# Substitutions in a minibinder modelled against an FAD-dependent oxidoreductase

The starting design was a 74-residue minibinder, rich in β-strands, that lay across a strand and a helix of its target, an FAD-dependent oxidoreductase from Propionibacteriaceae. All structures and binding changes described here were computed, not measured.

Target sequence: MTSKHFEAIIIGGGQAGLATAYYLLRAGVDTLVLDDQEDAGGAWRHVWPSMTLFSTAEFSSLPGKPMPAYEGFPPSDHVIDYLADYEQRYRIPVERPVHVDRVERVDGGYRLHAGDRSWTAPHVVAATGT

Starting design: DSSSKPSFVSLKGLKPKYKEKVYDDEDDEEDEVLSSKSPNYLKLTVKNGTLTIIVKRNGTSRVVIYFVAGASNQ

The two are predicted to dock like this:
């Protein structure tokens, strides 16, 4: 019955979700990321093997730690490794795998459901539309 | 305080880009020392492809995040 409470919860552990968590945590906001993948990397774990970024590593970095250099356009495993390192470097709290299946407005904020688990927060960021 | 209204925002279709840190209005060391303290005020807004984060404690501090929608091809 008791749900965990955070000041902000981000749904999605991809690039946008992690960048947002970075800024919130540095601002002193008690933040949790809920990600439905088993491991880091977000959507990049499910692309075709030949899929690459359409920008070089230099222009694909999140705030803080830059993406490691790569000649040409980075492949998915380069991006996955970068995102995994980013989570660790900035100690971003990530619960995974968590598939949020319902968000309900409650007094003072929102309740996020994943099966029998739930969390509450006044601020929620949907960072992939999942 | 009562200035923190709930918000639900979506970053669908947005990607982080290079960003300027507005967070450094004051010493970074003080902000890092205070990073575990809850702010007096938190506001999240998404407008024109930009997520804006406004945080206040012991005066005004603001972190602004800019996202540019990018192609994510399958």
């Amino acid at each position: 019955m008791t749900s965990k409470h955070f000041e902000a919860i981000i749904i999605g552990g991809g690039q946008a979700g992690l960048a947002t968590a970075y800024y919130l945590l540095r601002a002193g906001v008690d933040t949790l990321v809920l990600d439905d993948q088993e491991d880091a990397g977000g959507a990049w774990r499910h692309v075709w093997p030949s899929m690459t970024l359409f920008s070089t590593a230099e222009f694909s970095s999140l705030p803080g730690k830059p993406m490691p250099a790569y000649e040409g356009f980075p492949p998915s495993d380069h991006v996955i490794d970068y995102l995994a390192d980013y989570e660790q470097r900035y100690r971003i709290p990530v619960e995974r795998p968590v598939h949020v299946d319902r968000v309900e407005r409650v007094d003072g904020g929102y309740r996020l459901h994943a099966g029998d688990r739930s969390w509450t927060a006044p601020h929620v960021v949907a960072a992939t539309g999942t | 305080d009562s200035s923190s209204k709930p918000s639900f925002v979506s970053l669908k279709g947005l990607k982080p880009k290079y960003k300027e840190k507005v967070y450094d209005d004051e010493d970074d060391e003080e902000d890092e020392v205070l990073s575990s303290k809850s702010p007096n005020y938190l506001k999240l807004t998404v407008k024109n492809g930009t997520l804006t984060i406004i945080v206040k404690r012991n005066g005004t501090s603001r972190v602004v995040i800019y996202f540019v929608a990018g192609a994510s091809n399958q």

Binder S7, V9 and L11 formed backbone hydrogen bonds along target P122–A126, while binder F8 rested against target V103, Y110, V124 and A126. Later binder strands covered the target helix around A19, T20, Y23 and L24. Below, residues belong to the binder unless marked as the target's. Each variant was built on the working design, the best one up to that point.

## 1. V9M and L44V

V9 paired with the target strand and touched target V125; L44 grazed target L24, H123 and V125. Against the working design, the variant lost on predicted affinity. No reliable pose emerged; either longer methionine or shorter valine may have spoiled the fit around target V125.

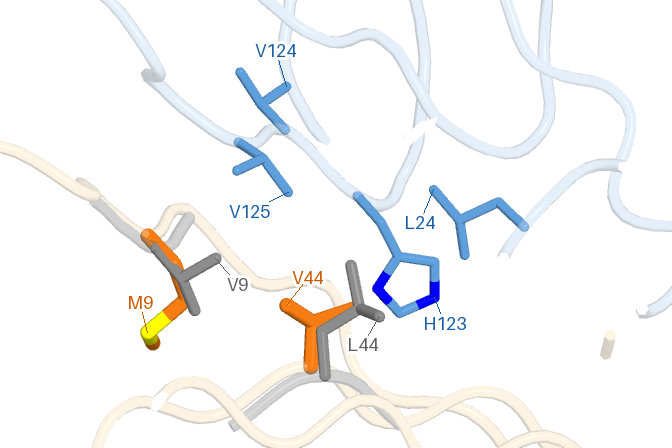
V9M and L44V with target L24 and H123–V125 (old side chains gray, new ones orange, target residues blue). These views use one predicted model apiece and draw its polar contacts as dashes; a bond that most other predictions lack is treated as absent in the text.

## 2. L11W, P16F, I53K and V63I

L11 contacted target A16 and V125–A127, P16 target Q15 and A16, and I53 target L24; V63 had no regular partner. The variant was predicted to bind far worse and could not be placed with confidence. Tryptophan's bulk or lysine's charge in a nonpolar contact were plausible causes.

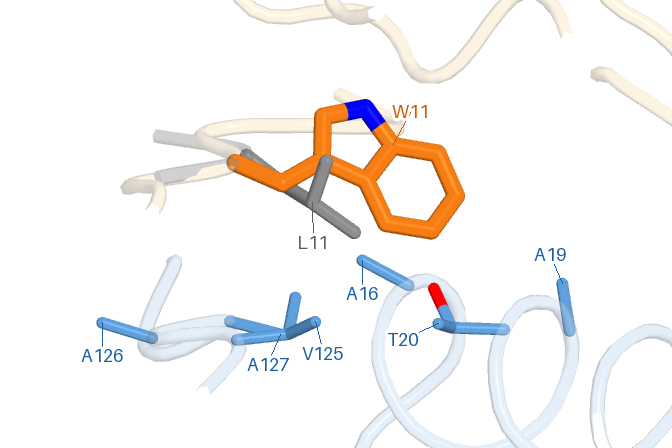
L11W with target A16, A19, T20 and V125–A127.

## 3. Y18L and L42R

Y18 lay against target F59, and L42 against target V29 and H123. Once these substitutions were introduced, the modelled interaction weakened. The pose became uncertain, perhaps because arginine brought charge to a site suited to leucine, although losing the tyrosine could also have contributed.

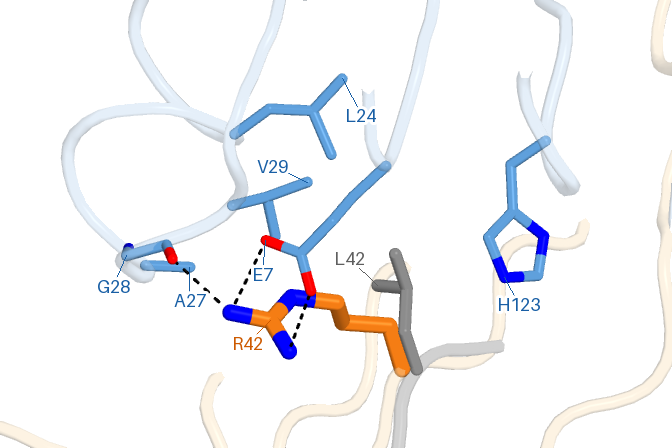
L42R with target E7, L24, A27–V29 and H123.

## 4. K17G

K17, in the second strand, had no persistent target contact. Computed binding was better than for the working design, and K17G was retained.

Glycine also lacked contacts, but the binder shifted. Y18 gained target L62 and P63, and E20 reached target Y23, while hydrogen bonds from S38 to target E7 and from R57 to the target A27 backbone disappeared. Glycine's backbone freedom may have allowed this reseating.

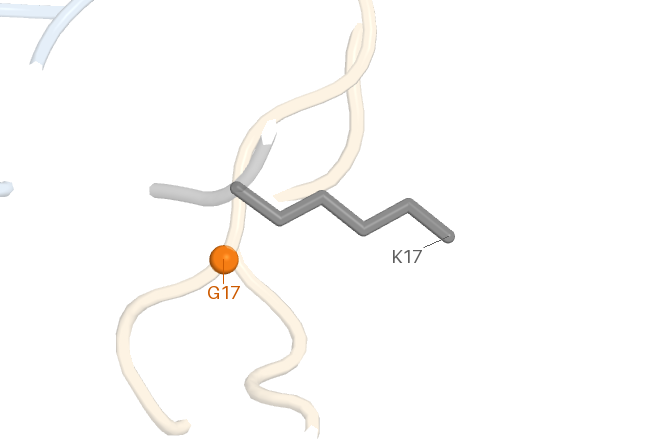
K17G, with no target residue close enough to be drawn.

## 5. S10F, L11I, R57F and A71I

S10 brushed target A126, L11 sat against target A16, V125 and A127, and A71 had no stable contact. R57 formed a salt bridge with target E7 and a hydrogen bond to the target G28 backbone. Predicted binding was diminished, with no dependable pose. Phenylalanine could supply neither of arginine's polar interactions, but the other substitutions may have shared responsibility.

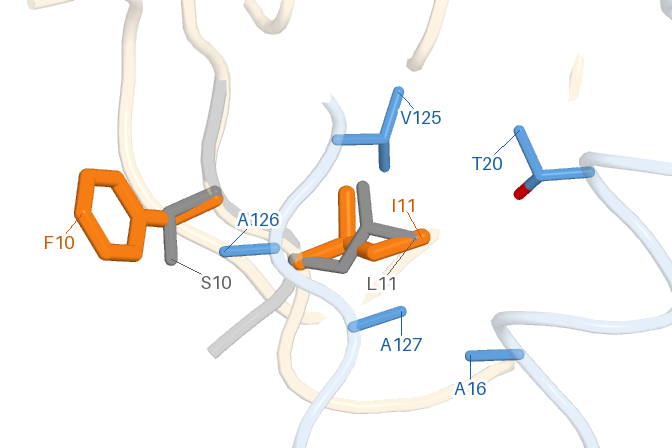
L11I and S10F with target A16, T20 and V125–A127.

## 6. L14Q, K15I, Y18S and Y66M

Loop residues L14 and K15 had no regular partners. Y18 touched target A19, L62 and P63; Y66 lay on target T20 and Y23 and hydrogen-bonded to the threonine. This variant won on predicted affinity and became the working design.

Q14 grazed target Q15 and L53, I15 met target A16, S18 hydrogen-bonded to target Y23, and M66 covered target A19, T20 and Y23. L44 also settled against target H123, and R62 against target A27. Exchanging two bulky rings for a small polar group and a flexible nonpolar chain may have suited the helix, though no substitution was isolated.

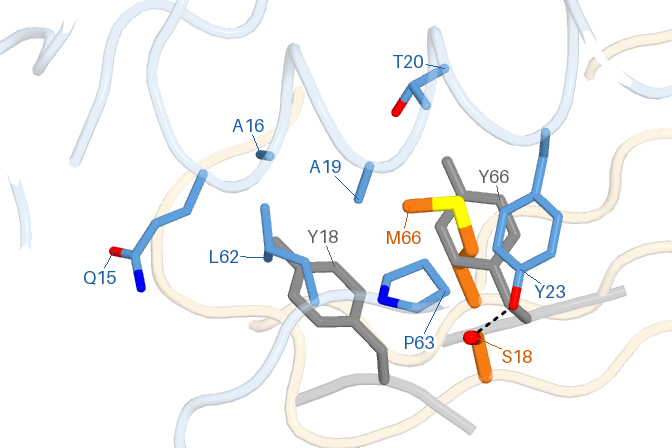
Y18S and Y66M with target Q15, A16, A19, T20, Y23, L62 and P63.

## 7. K5F, F8I, L42F and R62L

K5 skimmed target H123, and F8 occupied the patch around target V103 and Y110. L42 touched target V29 and H123, while R62 rested on target A27, near the like-charged target R26. The variant was expected to bind far worse, and its placement was unresolved. Isoleucine may have underfilled the F8 patch, or phenylalanine crowded position 42.

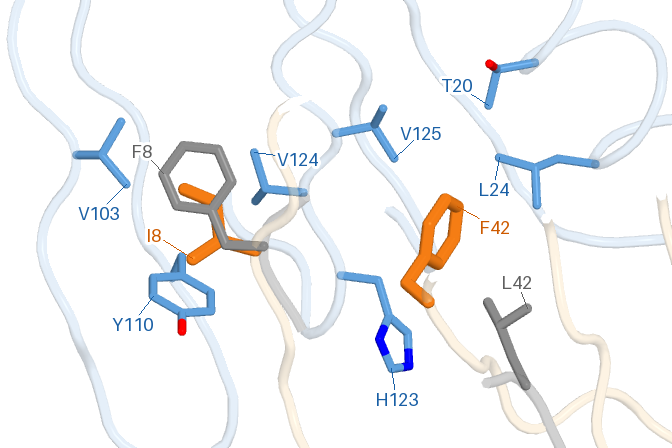
F8I and L42F with target T20, L24, V103, Y110 and H123–V125.

## 8. V9Y, E20P, L44D and R62Y

V9 lay against target V125, L44 against target H123 and R62 against target A27. E20 touched target Y23 and formed a salt bridge with target R26. With these substitutions, the predicted interaction weakened sharply, leaving no credible pose. Possible causes included tyrosine's bulk, proline's disruption of a strand and aspartate's charge at a packing site.

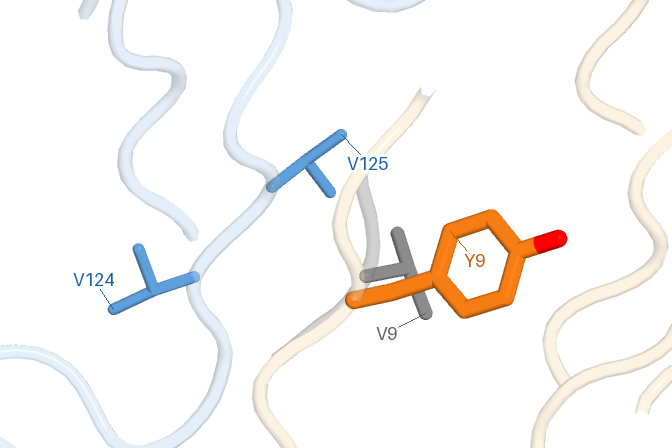
V9Y with target V124 and V125.

## 9. G13T and R57W

G13 lightly touched target A16 and T130, and R57 paired with target E7. Modelled binding fell far below that of the working design.

T13 kept only a slight contact with target A16. W57 lay on target E7, G28 and V29 and hydrogen-bonded to the target G28 backbone, but the salt bridge was gone. L42 and V55 both lost target V29, and L42 gained target L24. Tryptophan may have displaced useful contacts, or threonine constrained the loop.

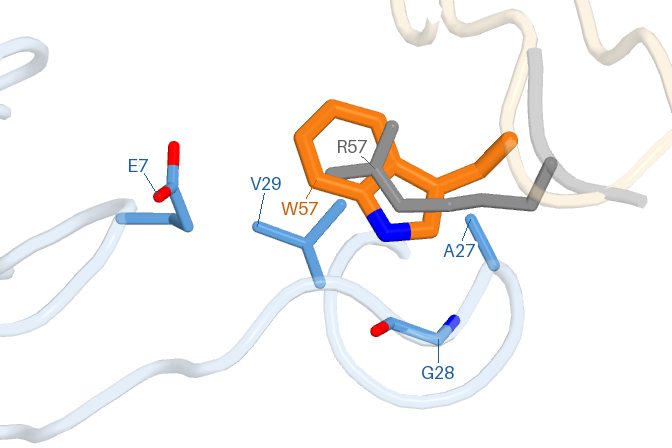
R57W with target E7 and A27–V29.

## 10. R62D

R62 lay on target A27, close to the positive charge of target R26. Predicted binding was greatly diminished by this substitution.

Aspartate held no contact, even with target R26, and the binder moved. I15, V22 and P39 gained target Q15, P63 and V29, respectively, but L11 lost target A16 and S18 lost target Y23. Arginine's reach to target A27 apparently mattered more than the nearby repulsion.

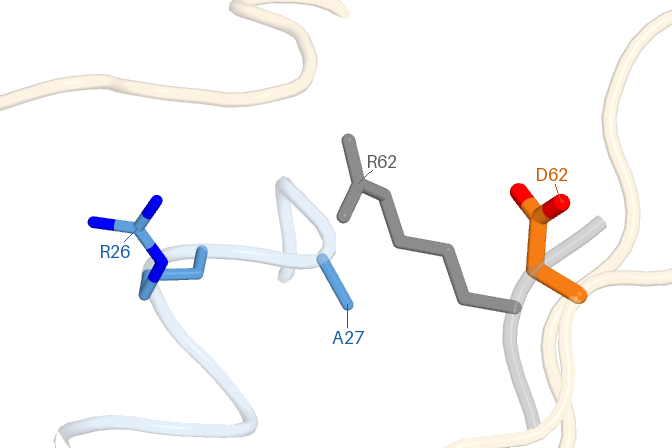
R62D with target R26 and A27.

## 11. P16K and S61T

Neither P16 nor S61 consistently touched the target in the working design. The variant won by a wide margin on predicted affinity, and both substitutions were carried forward.

The new residues made no lasting contacts either, and the only gain was I15 against target Q15. Contacts did not explain so large an effect. Removing proline or adding strand-favoring threonine may have stabilized the binder's strands.

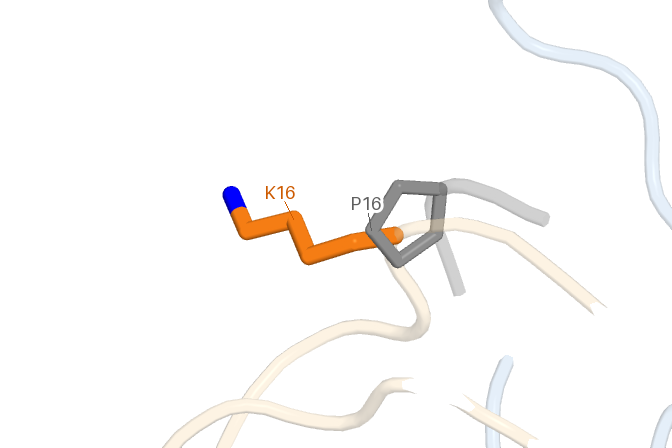
P16K, with no target residue near enough to be drawn.

## 12. V68F

V68, in the fifth strand, had no regular target partner. The variant was predicted to bind about as well as the working design and was not adopted. F68 reached target A16 and R57 engaged target G28, but I15 lost target Q15, so the changes may have cancelled.

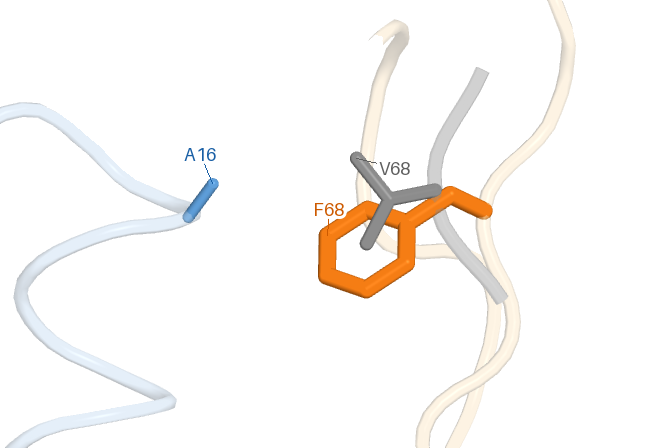
V68F with target A16.

## 13. D31V

D31, in the binder's helix, had no steady contact. With valine there, the modelled interaction persisted essentially unaltered, and the working design stood. Valine likewise touched nothing consistently, suggesting that this position lay outside the interface.

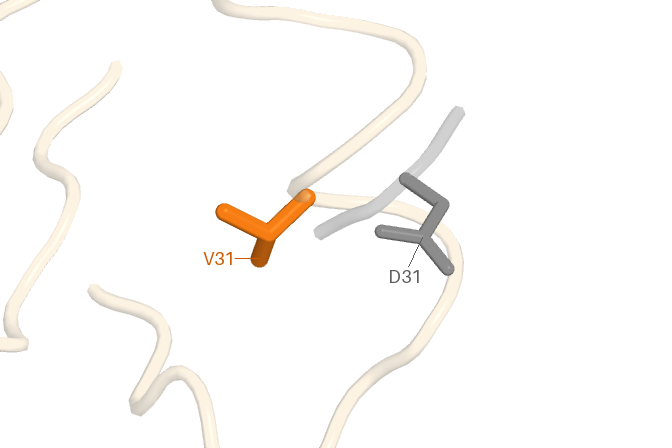
D31V, with no target residue within drawing range.

## 14. E32P and V68F

Neither helical E32 nor V68 had a stable partner. Computed binding roughly equalled that of the working design, which was kept. P32 made no lasting contact, and F68 again met target A16. R57 gained a hydrogen bond to target G28 and I15 lost target Q15, resembling the exchange in variant 12.

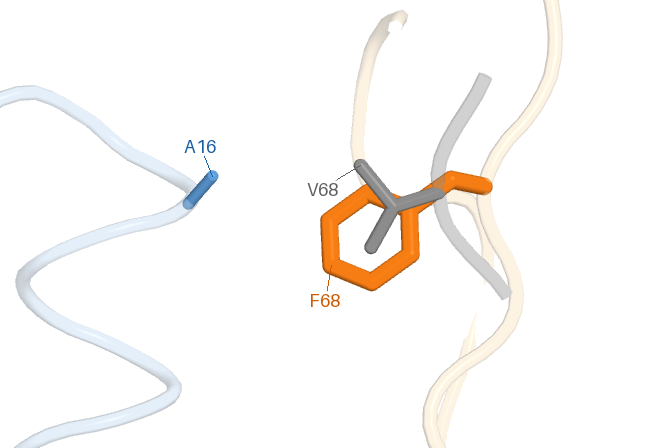
V68F with target A16.

## 15. E32P

Here E32, which lacked a regular partner, was replaced alone. Predicted binding was practically unaffected, and the substitution was not kept. Proline added no contact; any helix distortion was presumably too remote to matter.

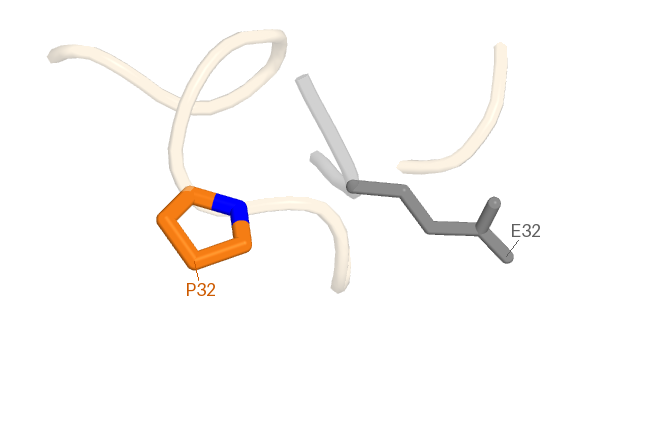
E32P, with the old binder overlaid on the new pose and no target residue close enough to be drawn.

## 16. K5P

K5, in the N-terminal loop, only grazed target H123. The variant tied on predicted affinity, leaving the working design unchanged. Proline kept the glancing contact, and R62 gained one with target R26. The lysine's charge therefore seemed dispensable.

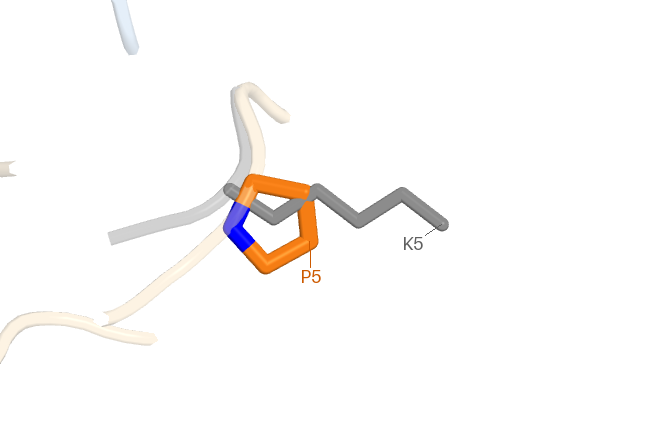
K5P, with no target residue close enough to be drawn.

## 17. S4T, K5L, V9L and L44E

S4 and K5 brushed target H123, L44 rested on it, and V9 contacted target V125. The variant was predicted to bind far worse.

T4 lost its contact, L5 still brushed target H123, and R57 gained a hydrogen bond to target G28. L9 retained the backbone hydrogen bonds but no longer packed against target V125, while E44 only skimmed target L24, H123 and V125. Poorer nonpolar packing on the target strand was the likeliest cause.

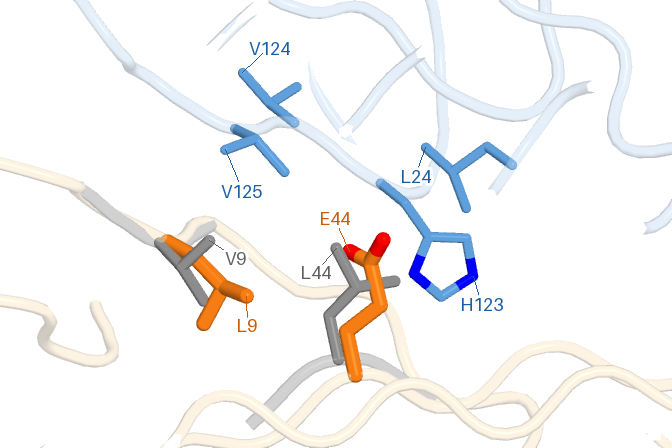
V9L and L44E with target L24 and H123–V125.

## The best design and what the predictions favor

Variant 11 was best overall, with a confidently modelled interface and far stronger predicted binding than the start. It carried L14Q, K15I, P16K, K17G, Y18S, S61T and Y66M.

Final design: DSSSKPSFVSLKGQIKGSKEKVYDDEDDEEDEVLSSKSPNYLKLTVKNGTLTIIVKRNGTTRVVIMFVAGASNQ

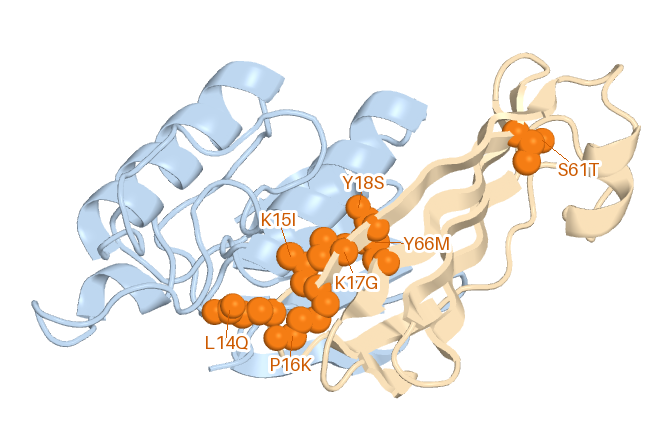
The final complex, with the target pale blue, the binder pale orange and side chains differing from the start as orange spheres.

The predictions favored preserving the backbone pairing of S7, V9 and L11 with target P122–A126. Around it they favored an aromatic F8 near target V103 and Y110, compact V9 on target V125, and leucines at 11, 42 and 44. Every variant altering these five side chains fared worse, although always alongside other substitutions.

Along the target helix, the favored arrangement placed small polar S18 on target Y23, flexible nonpolar M66 across target A19, T20 and Y23, and long R62 on target A27. Nearby, R57 paired with target E7. Glycine at 17, and K16 with T61, improved predicted binding without touching the target, whereas the changes at 31, 32 and 68 and K5P offered no clear gain.

The predictions argued against aspartate at 62 and, less directly, against aromatic replacements at 57 or added bulk and charge where the binder packed on the target strand.